Client: The target is a transcriptional regulator from Bacilli.

Target sequence: MIIADGYAYEVIENVREGFQEDAFIARYSDILTKYDYIVGDWGYGQLRLKGFFDDKNQKSTFDTKISTIQDYLYEYCNFGCAYFIVHKTGRAPEQKKEPIIAQQTEAEEPVETVE

Starting binder: SEEEELYEIFKEIVENARKRRPAHRYAIEDALKYAEEKGLDVNEMIKLAQVFMQGSEEEARRAVRKYLKKRNQ

The predicted pose of the binder on its target:
Amino acid sequence: MIIADGYAYEVIENVREGFQEDAFIARYSDILTKYDYIVGDWGYGQLRLKGFFDDKNQKSTFDTKISTIQDYLYEYCNFGCAYFIVHKTGRAPEQKKEPIIAQQTEAEEPVETVE
Amino acid sequence: SEEEELYEIFKEIVENARKRRPAHRYAIEDALKYAEEKGLDVNEMIKLAQVFMQGSEEEARRAVRKYLKKRNQ
Repeated sequence: MIIADGYAYEVIENVREGFQEDAFIARYSDILTKYDYIVGDWGYGQLRLKGFFDDKNQKSTFDTKISTIQDYLYEYCNFGCAYFIVHKTGRAPEQKKEPIIAQQTEAEEPVETVE
Repeated sequence: SEEEELYEIFKEIVENARKRRPAHRYAIEDALKYAEEKGLDVNEMIKLAQVFMQGSEEEARRAVRKYLKKRNQ
């Protein structure tokens, strides 16, 4: 699990070991938080991050649909470059806990019926 | 202002890159050249290019402001 700008990400593709967490965090910018996916590539020797939406996301446009990723990689990450894809899974875990209600109700403060 | 000057520089970098194929490659290359010529942080200049390629005008202006504020600390 990778955390950037308060969001959690999962590496779903890692080609030629393109994913390097330190580099990803250093190159991350807050405009990337809105996308469903982030693609990173090393096609010109520098890490580049580009955001993509699920094809069904209403915010997606012609050049941000995840299904167009191979066209993007062909243009920028031609022939054998390292790249990766991360998927935004939600807010960072410390803000995204299981509901405490069941746990706290049982452990600390039994439901009102105990009264 | 330095904010407006930097904004216009990166706006021009991205506009010129879009006349070439692939635009994303040339935006990164030109941001690298700018960083080298001015002795600036390469990572920060690439991050600006990424925002100008992908973000709104408002997001790009905010990114320039954040960079300048950070640099002036």

Consultant: Every structure and binding effect here, however plausible, is a prediction rather than a measurement.

Client: In round one, how do binder edits Leu32 to His, Lys47 to Tyr and Glu59 to Arg look for binding?

Consultant: Very poor: predicted binding deteriorates sharply, with no reliable pose. Glu59 forms a salt bridge with target Lys34, which arginine might repel, but the three edits can't be separated. The starting design remains the incumbent.

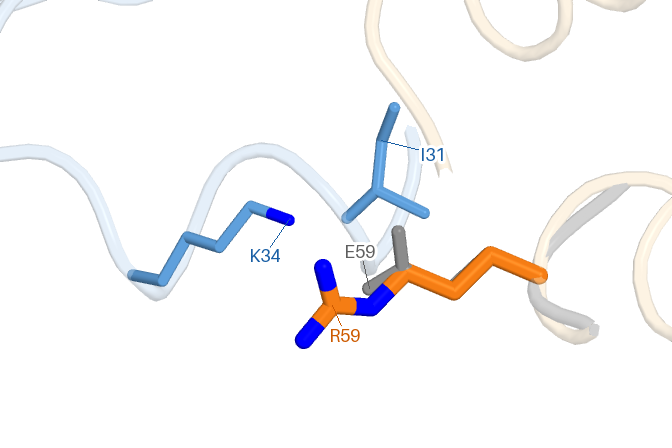
Glu59 to Arg, overlaid on the earlier pose near target Ile31 and Lys34, with the old side chain gray, the new orange and target residues blue. In every panel, a dashed line is a polar contact in that particular model; only those that persist from model to model count as bonds in the text.

Client: Should His24 to Asp go into affinity maturation?

Consultant: Yes; it is predicted to boost binding and enters the incumbent. In the binder's second helix, histidine rests against target Arg48 and Tyr76, while aspartate keeps only Tyr76. These contacts don't explain the gain.

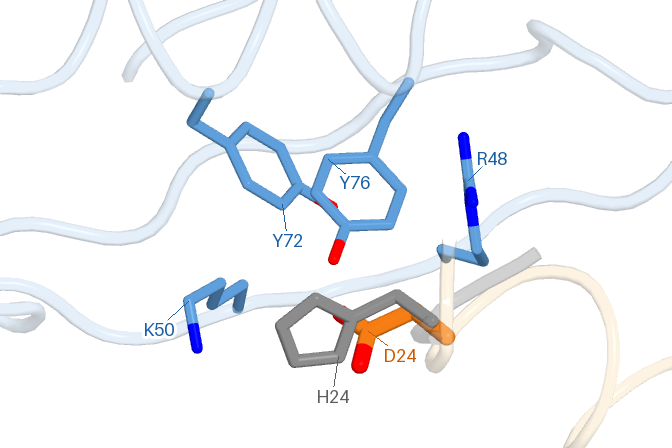
His24 to Asp near target Arg48, Lys50, Tyr72 and Tyr76.

Client: Do Asp24 to Pro, Ile28 to Leu and Gln50 to Leu reduce affinity?

Consultant: Yes, predicted affinity falls steeply, and no convincing complex forms. Gln50, in the third helix, hydrogen-bonds to the backbone of target Arg27 and Leu49, which leucine's side chain cannot do. Proline could also disturb the second helix.

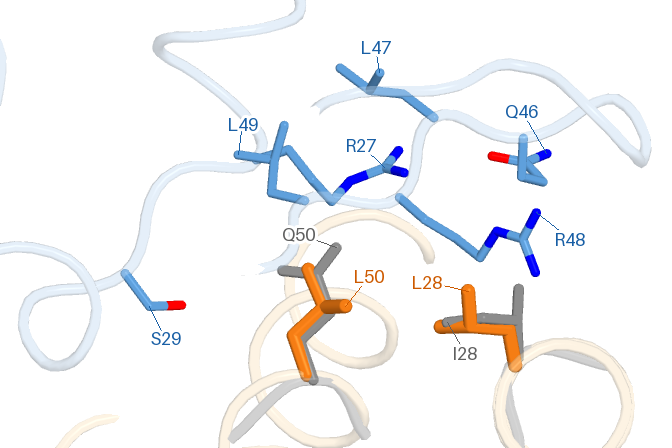
Gln50 to Leu and Ile28 to Leu, overlaid on the earlier pose near target Arg27, Gln46, Arg48 and Leu49.

Client: How do Pro22 to Gly, Asp24 to Phe and Gln54 to Phe look?

Consultant: Poor; modelled binding deteriorates, so the incumbent stays. Gly22, in a loop, only grazes target Glu75 and Tyr76, where proline nestled. Phe24 trades target Tyr76 for Arg48. Phe54 still meets target Lys50 but loses glutamine's hydrogen bonds to the Leu49 and Gly51 backbone. This round alone can't assign blame.

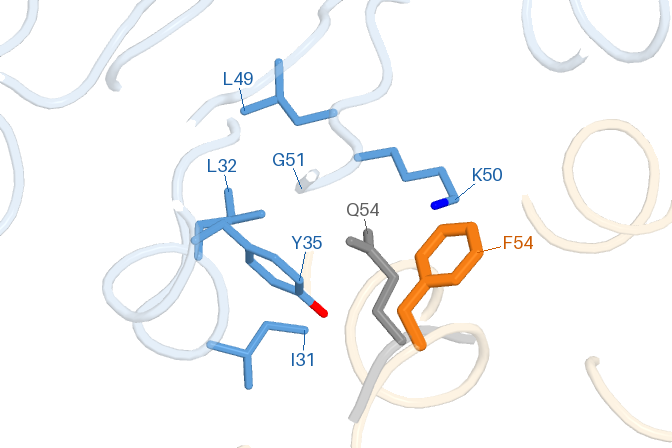
Gln54 to Phe near target Leu49, Lys50 and Gly51.

Client: Should Asn43 to Tyr be carried forward?

Consultant: No; it is predicted to undermine binding severely, leaving no dependable pose. Asn43, in the third helix, hydrogen-bonds to target Arg27 and the backbone of Ala26. A bulky ring probably can't reproduce that close polar fit.

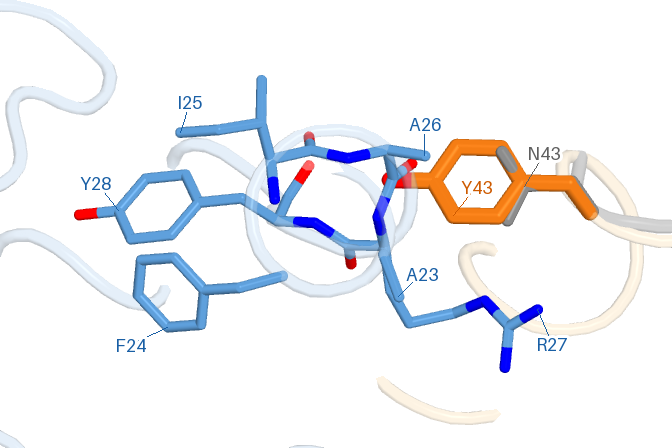
Asn43 to Tyr, overlaid on the earlier pose near target Ala26 and Arg27.

Client: Does Gln54 to Leu alone reduce affinity?

Consultant: Yes, computed affinity drops greatly. Leucine leans on target Ile31, giving up Lys50 and the backbone bonds to Leu49 and Gly51. That target strand apparently needs a polar partner, which neither leucine nor phenylalanine supplies.

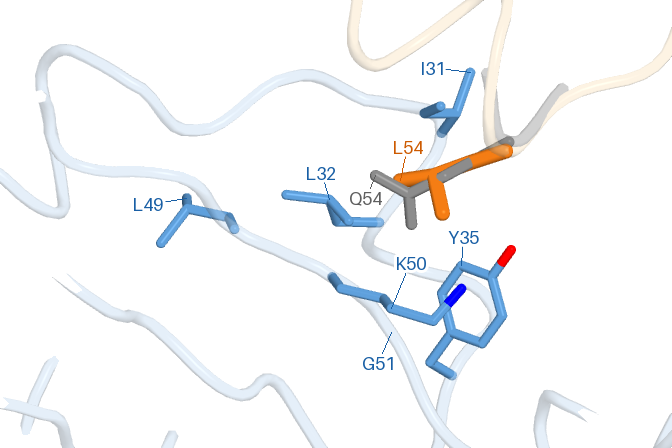
Gln54 to Leu near target Ile31, Leu49, Lys50 and Gly51.

Client: How do Lys47 to Glu, Arg62 to Lys and Lys69 to Arg look?

Consultant: Very poor; predicted binding deteriorates badly and the placement becomes uncertain. In the incumbent, Lys47 lies against target Arg27, Arg62 brushes target Asp30 and Ile31, and Lys69 has no lasting contact. Glutamate might seem suited to a neighbouring arginine, but this combination brings no benefit.

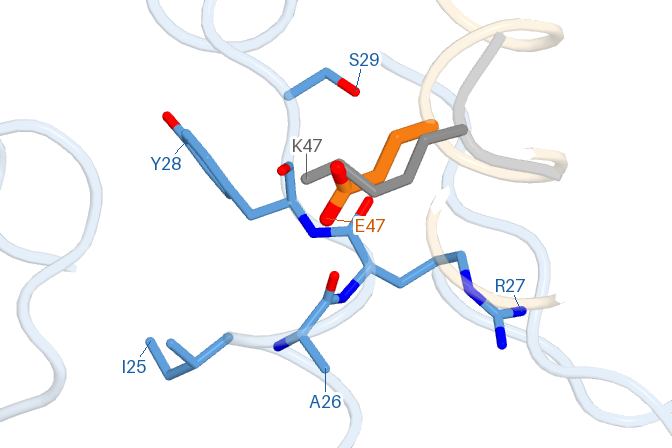
Lys47 to Glu, overlaid on the earlier pose near target Arg27.

Client: Should Val51 to Leu go into maturation?

Consultant: No; expected binding suffers heavily, and no trustworthy pose emerges. Val51, in the third helix, sits against target Ile31. Leucine is also hydrophobic but reaches farther, so the space may be too tight.

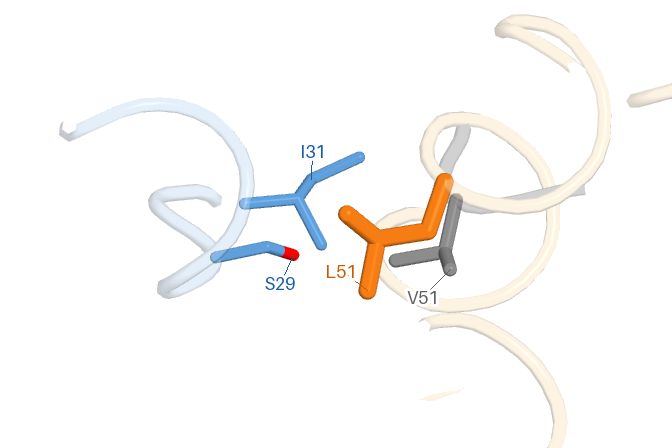
Val51 to Leu, overlaid on the earlier pose near target Ser29 and Ile31.

Client: Does Arg25 to His reduce affinity?

Consultant: Yes, it lowers predicted affinity. Both side chains contact target Tyr44 from the second helix, so the contacts leave the decline unexplained. Arginine's reach or charge may matter.

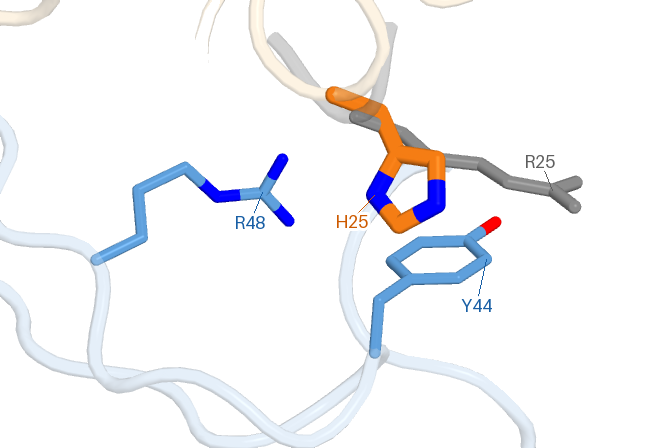
Arg25 to His near target Tyr44 and Arg48.

Client: How does Ile46 to Phe look?

Consultant: Very poor; modelled binding weakens greatly. Like isoleucine, phenylalanine touches target Arg27 and Gln46. However, binder Arg21 loses its salt bridge to target Glu75, Asn43 its bond to target Ala26, and Gln50 its packing against target Arg27. The larger ring probably shifts the surrounding interface.

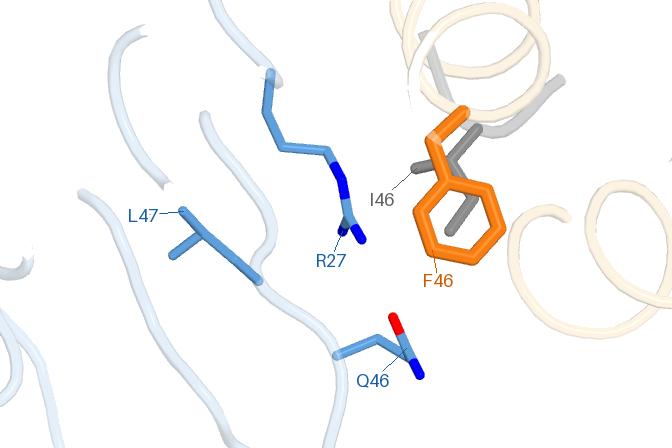
Ile46 to Phe near target Arg27, Gln46 and Leu47.

Client: Should Ala23 to Val, Gln50 to Glu and Glu59 to Asp be adopted?

Consultant: No; together they are predicted to damage binding severely, with no credible pose. Glutamate lacks the amide hydrogens Gln50 can donate to the target backbone, and the shorter Asp59 might miss target Lys34. No edit is isolated, though.

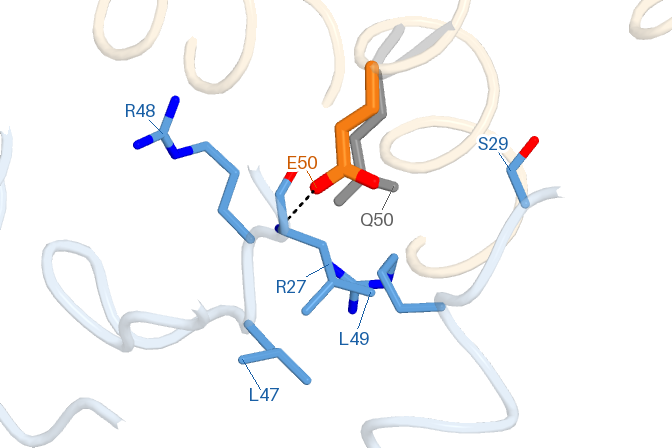
Gln50 to Glu near target Arg27 and Leu49.

Client: Does Asn43 to Glu reduce affinity?

Consultant: Yes, computed affinity falls sharply. The binder adopts another pose, where Glu43 has no stable target contact and asparagine's bonds to target Ala26 and Arg27 are gone. Alongside the tyrosine result, this suggests that a small, neutral amide fits best.

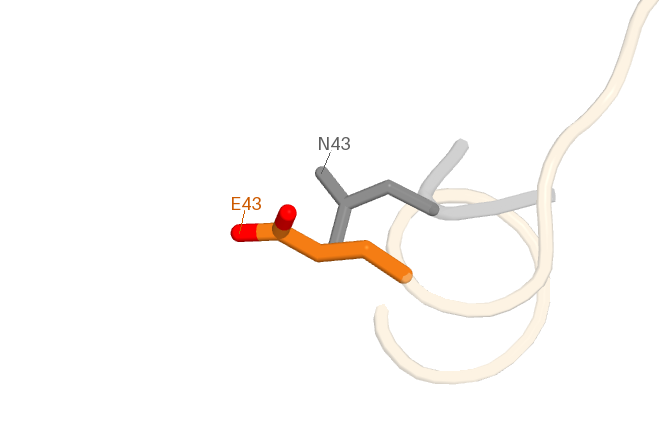
Asn43 to Glu, with the old binder overlaid on the new pose and no target residue near enough to draw.

Client: How does Ala23 to Thr look?

Consultant: Poor; predicted binding declines. Alanine, in the second helix, scarcely reaches target Tyr76, whereas threonine presses against it and forms a hydrogen bond. But binder Pro22 loses its hold on that tyrosine, so the new bond may cost existing packing.

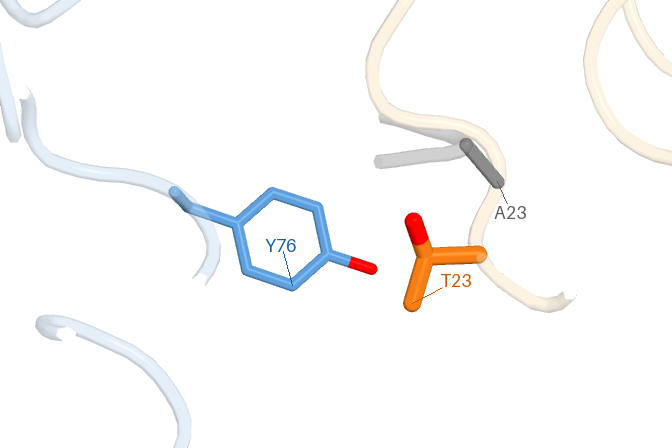
Ala23 to Thr beside target Tyr76.

Client: Should Arg21 to Tyr, Ile46 to Met and Glu59 to Leu go forward?

Consultant: No; expected binding is far weaker, with no settled pose. The edits remove the charges that pair with target Glu75 and Lys34, and alter the side chain against target Arg27 and Gln46. Any of these could contribute.

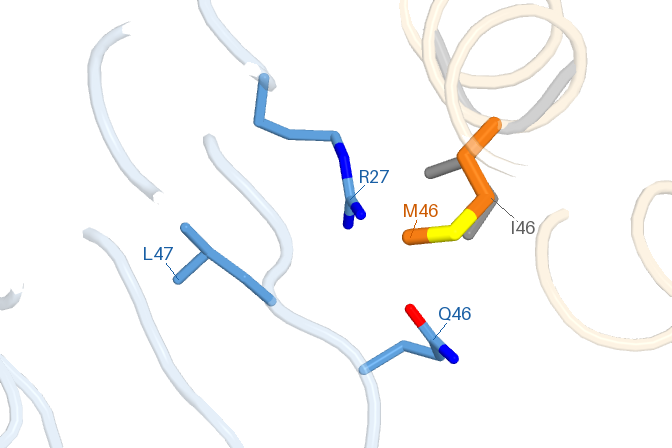
Ile46 to Met, overlaid on the earlier pose near target Arg27 and Gln46.

Client: Do Glu15 to Asp, Pro22 to Gly and Asp24 to Phe reduce affinity?

Consultant: No, they raise predicted affinity, and all three join the incumbent. Phe24 leaves target Tyr76 for Arg48, Lys50 and Tyr72, plausible partners for an aromatic ring. Binder Arg25 moves from target Tyr44 to Tyr76, and binder Glu29 takes up Tyr44. Gly22 only skims target Glu75, and position 15 has no steady contact before or after. Binder Gln54 loses its bond to target Leu49 but keeps the one to Gly51.

Round four shared the edits at 22 and 24, which points to Phe54 as the liability there, although Asp15 also differs. No single edit can claim this gain.

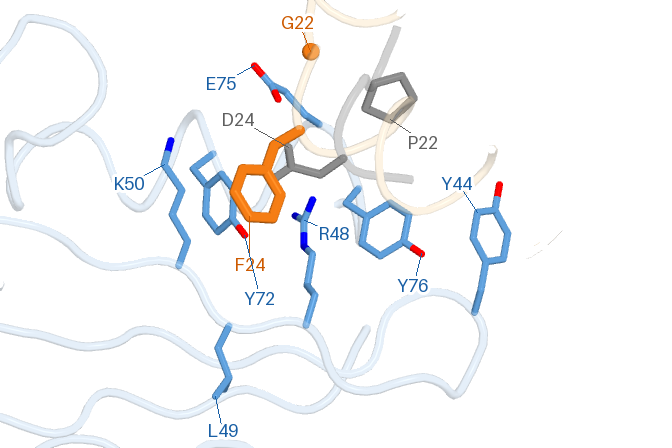
Asp24 to Phe and Pro22 to Gly near target Arg48, Lys50, Tyr72, Glu75 and Tyr76.

Client: How do Phe24 to Met, Ile28 to Pro and Gln50 to Pro look?

Consultant: Very poor; modelled binding deteriorates drastically, and no firm pose remains. The edits remove the ring at 24, the isoleucine against target Arg48 and Gln50's hydrogen-bonding amide. The prolines probably also distort both helices.

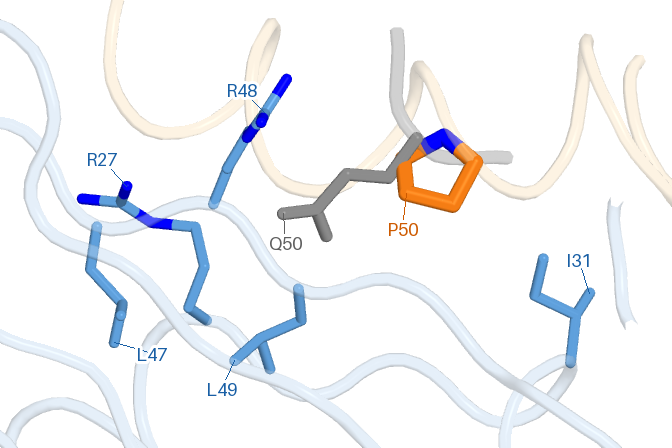
Gln50 to Pro, overlaid on the earlier pose near target Arg27 and Leu49.

Client: Which design is best overall?

Consultant: The one from round fifteen, carrying Glu15 to Asp, Pro22 to Gly and His24 to Phe relative to the start. Its predicted binding is far better, and its interface is confidently modelled.

Final binder: SEEEELYEIFKEIVDNARKRRGAFRYAIEDALKYAEEKGLDVNEMIKLAQVFMQGSEEEARRAVRKYLKKRNQ

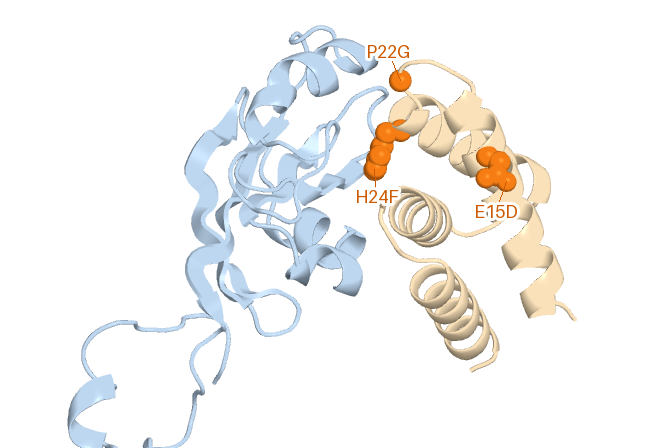
The final complex, with the target pale blue, the binder pale orange and side chains that differ from the start as orange spheres.

Client: What does this target want from a binder?

Consultant: The predictions favor amides along the binder's third helix that hydrogen-bond to the target backbone: Asn43 to Ala26, Gln50 to Arg27 and Leu49, and Gln54 to Gly51. Between them, they favor compact hydrophobic residues, Ile46 against target Arg27 and Gln46, and Val51 against target Ile31.

On the second helix, they favor Arg25, a small residue at 23 and, alongside Gly22 and Asp15, Phe24 against target Arg48, Lys50 and Tyr72. The fourth helix offers complementary charges, Glu59 to target Lys34 and Arg62 to target Asp30. Those charges, like Gln50, Ile28 and Lys47, were changed only in combinations, so their individual importance is less certain.

The predictions argue against replacing the amides, adding bulk at 46 or 51, putting proline in the helices, or assuming that an extra hydrogen bond will strengthen binding.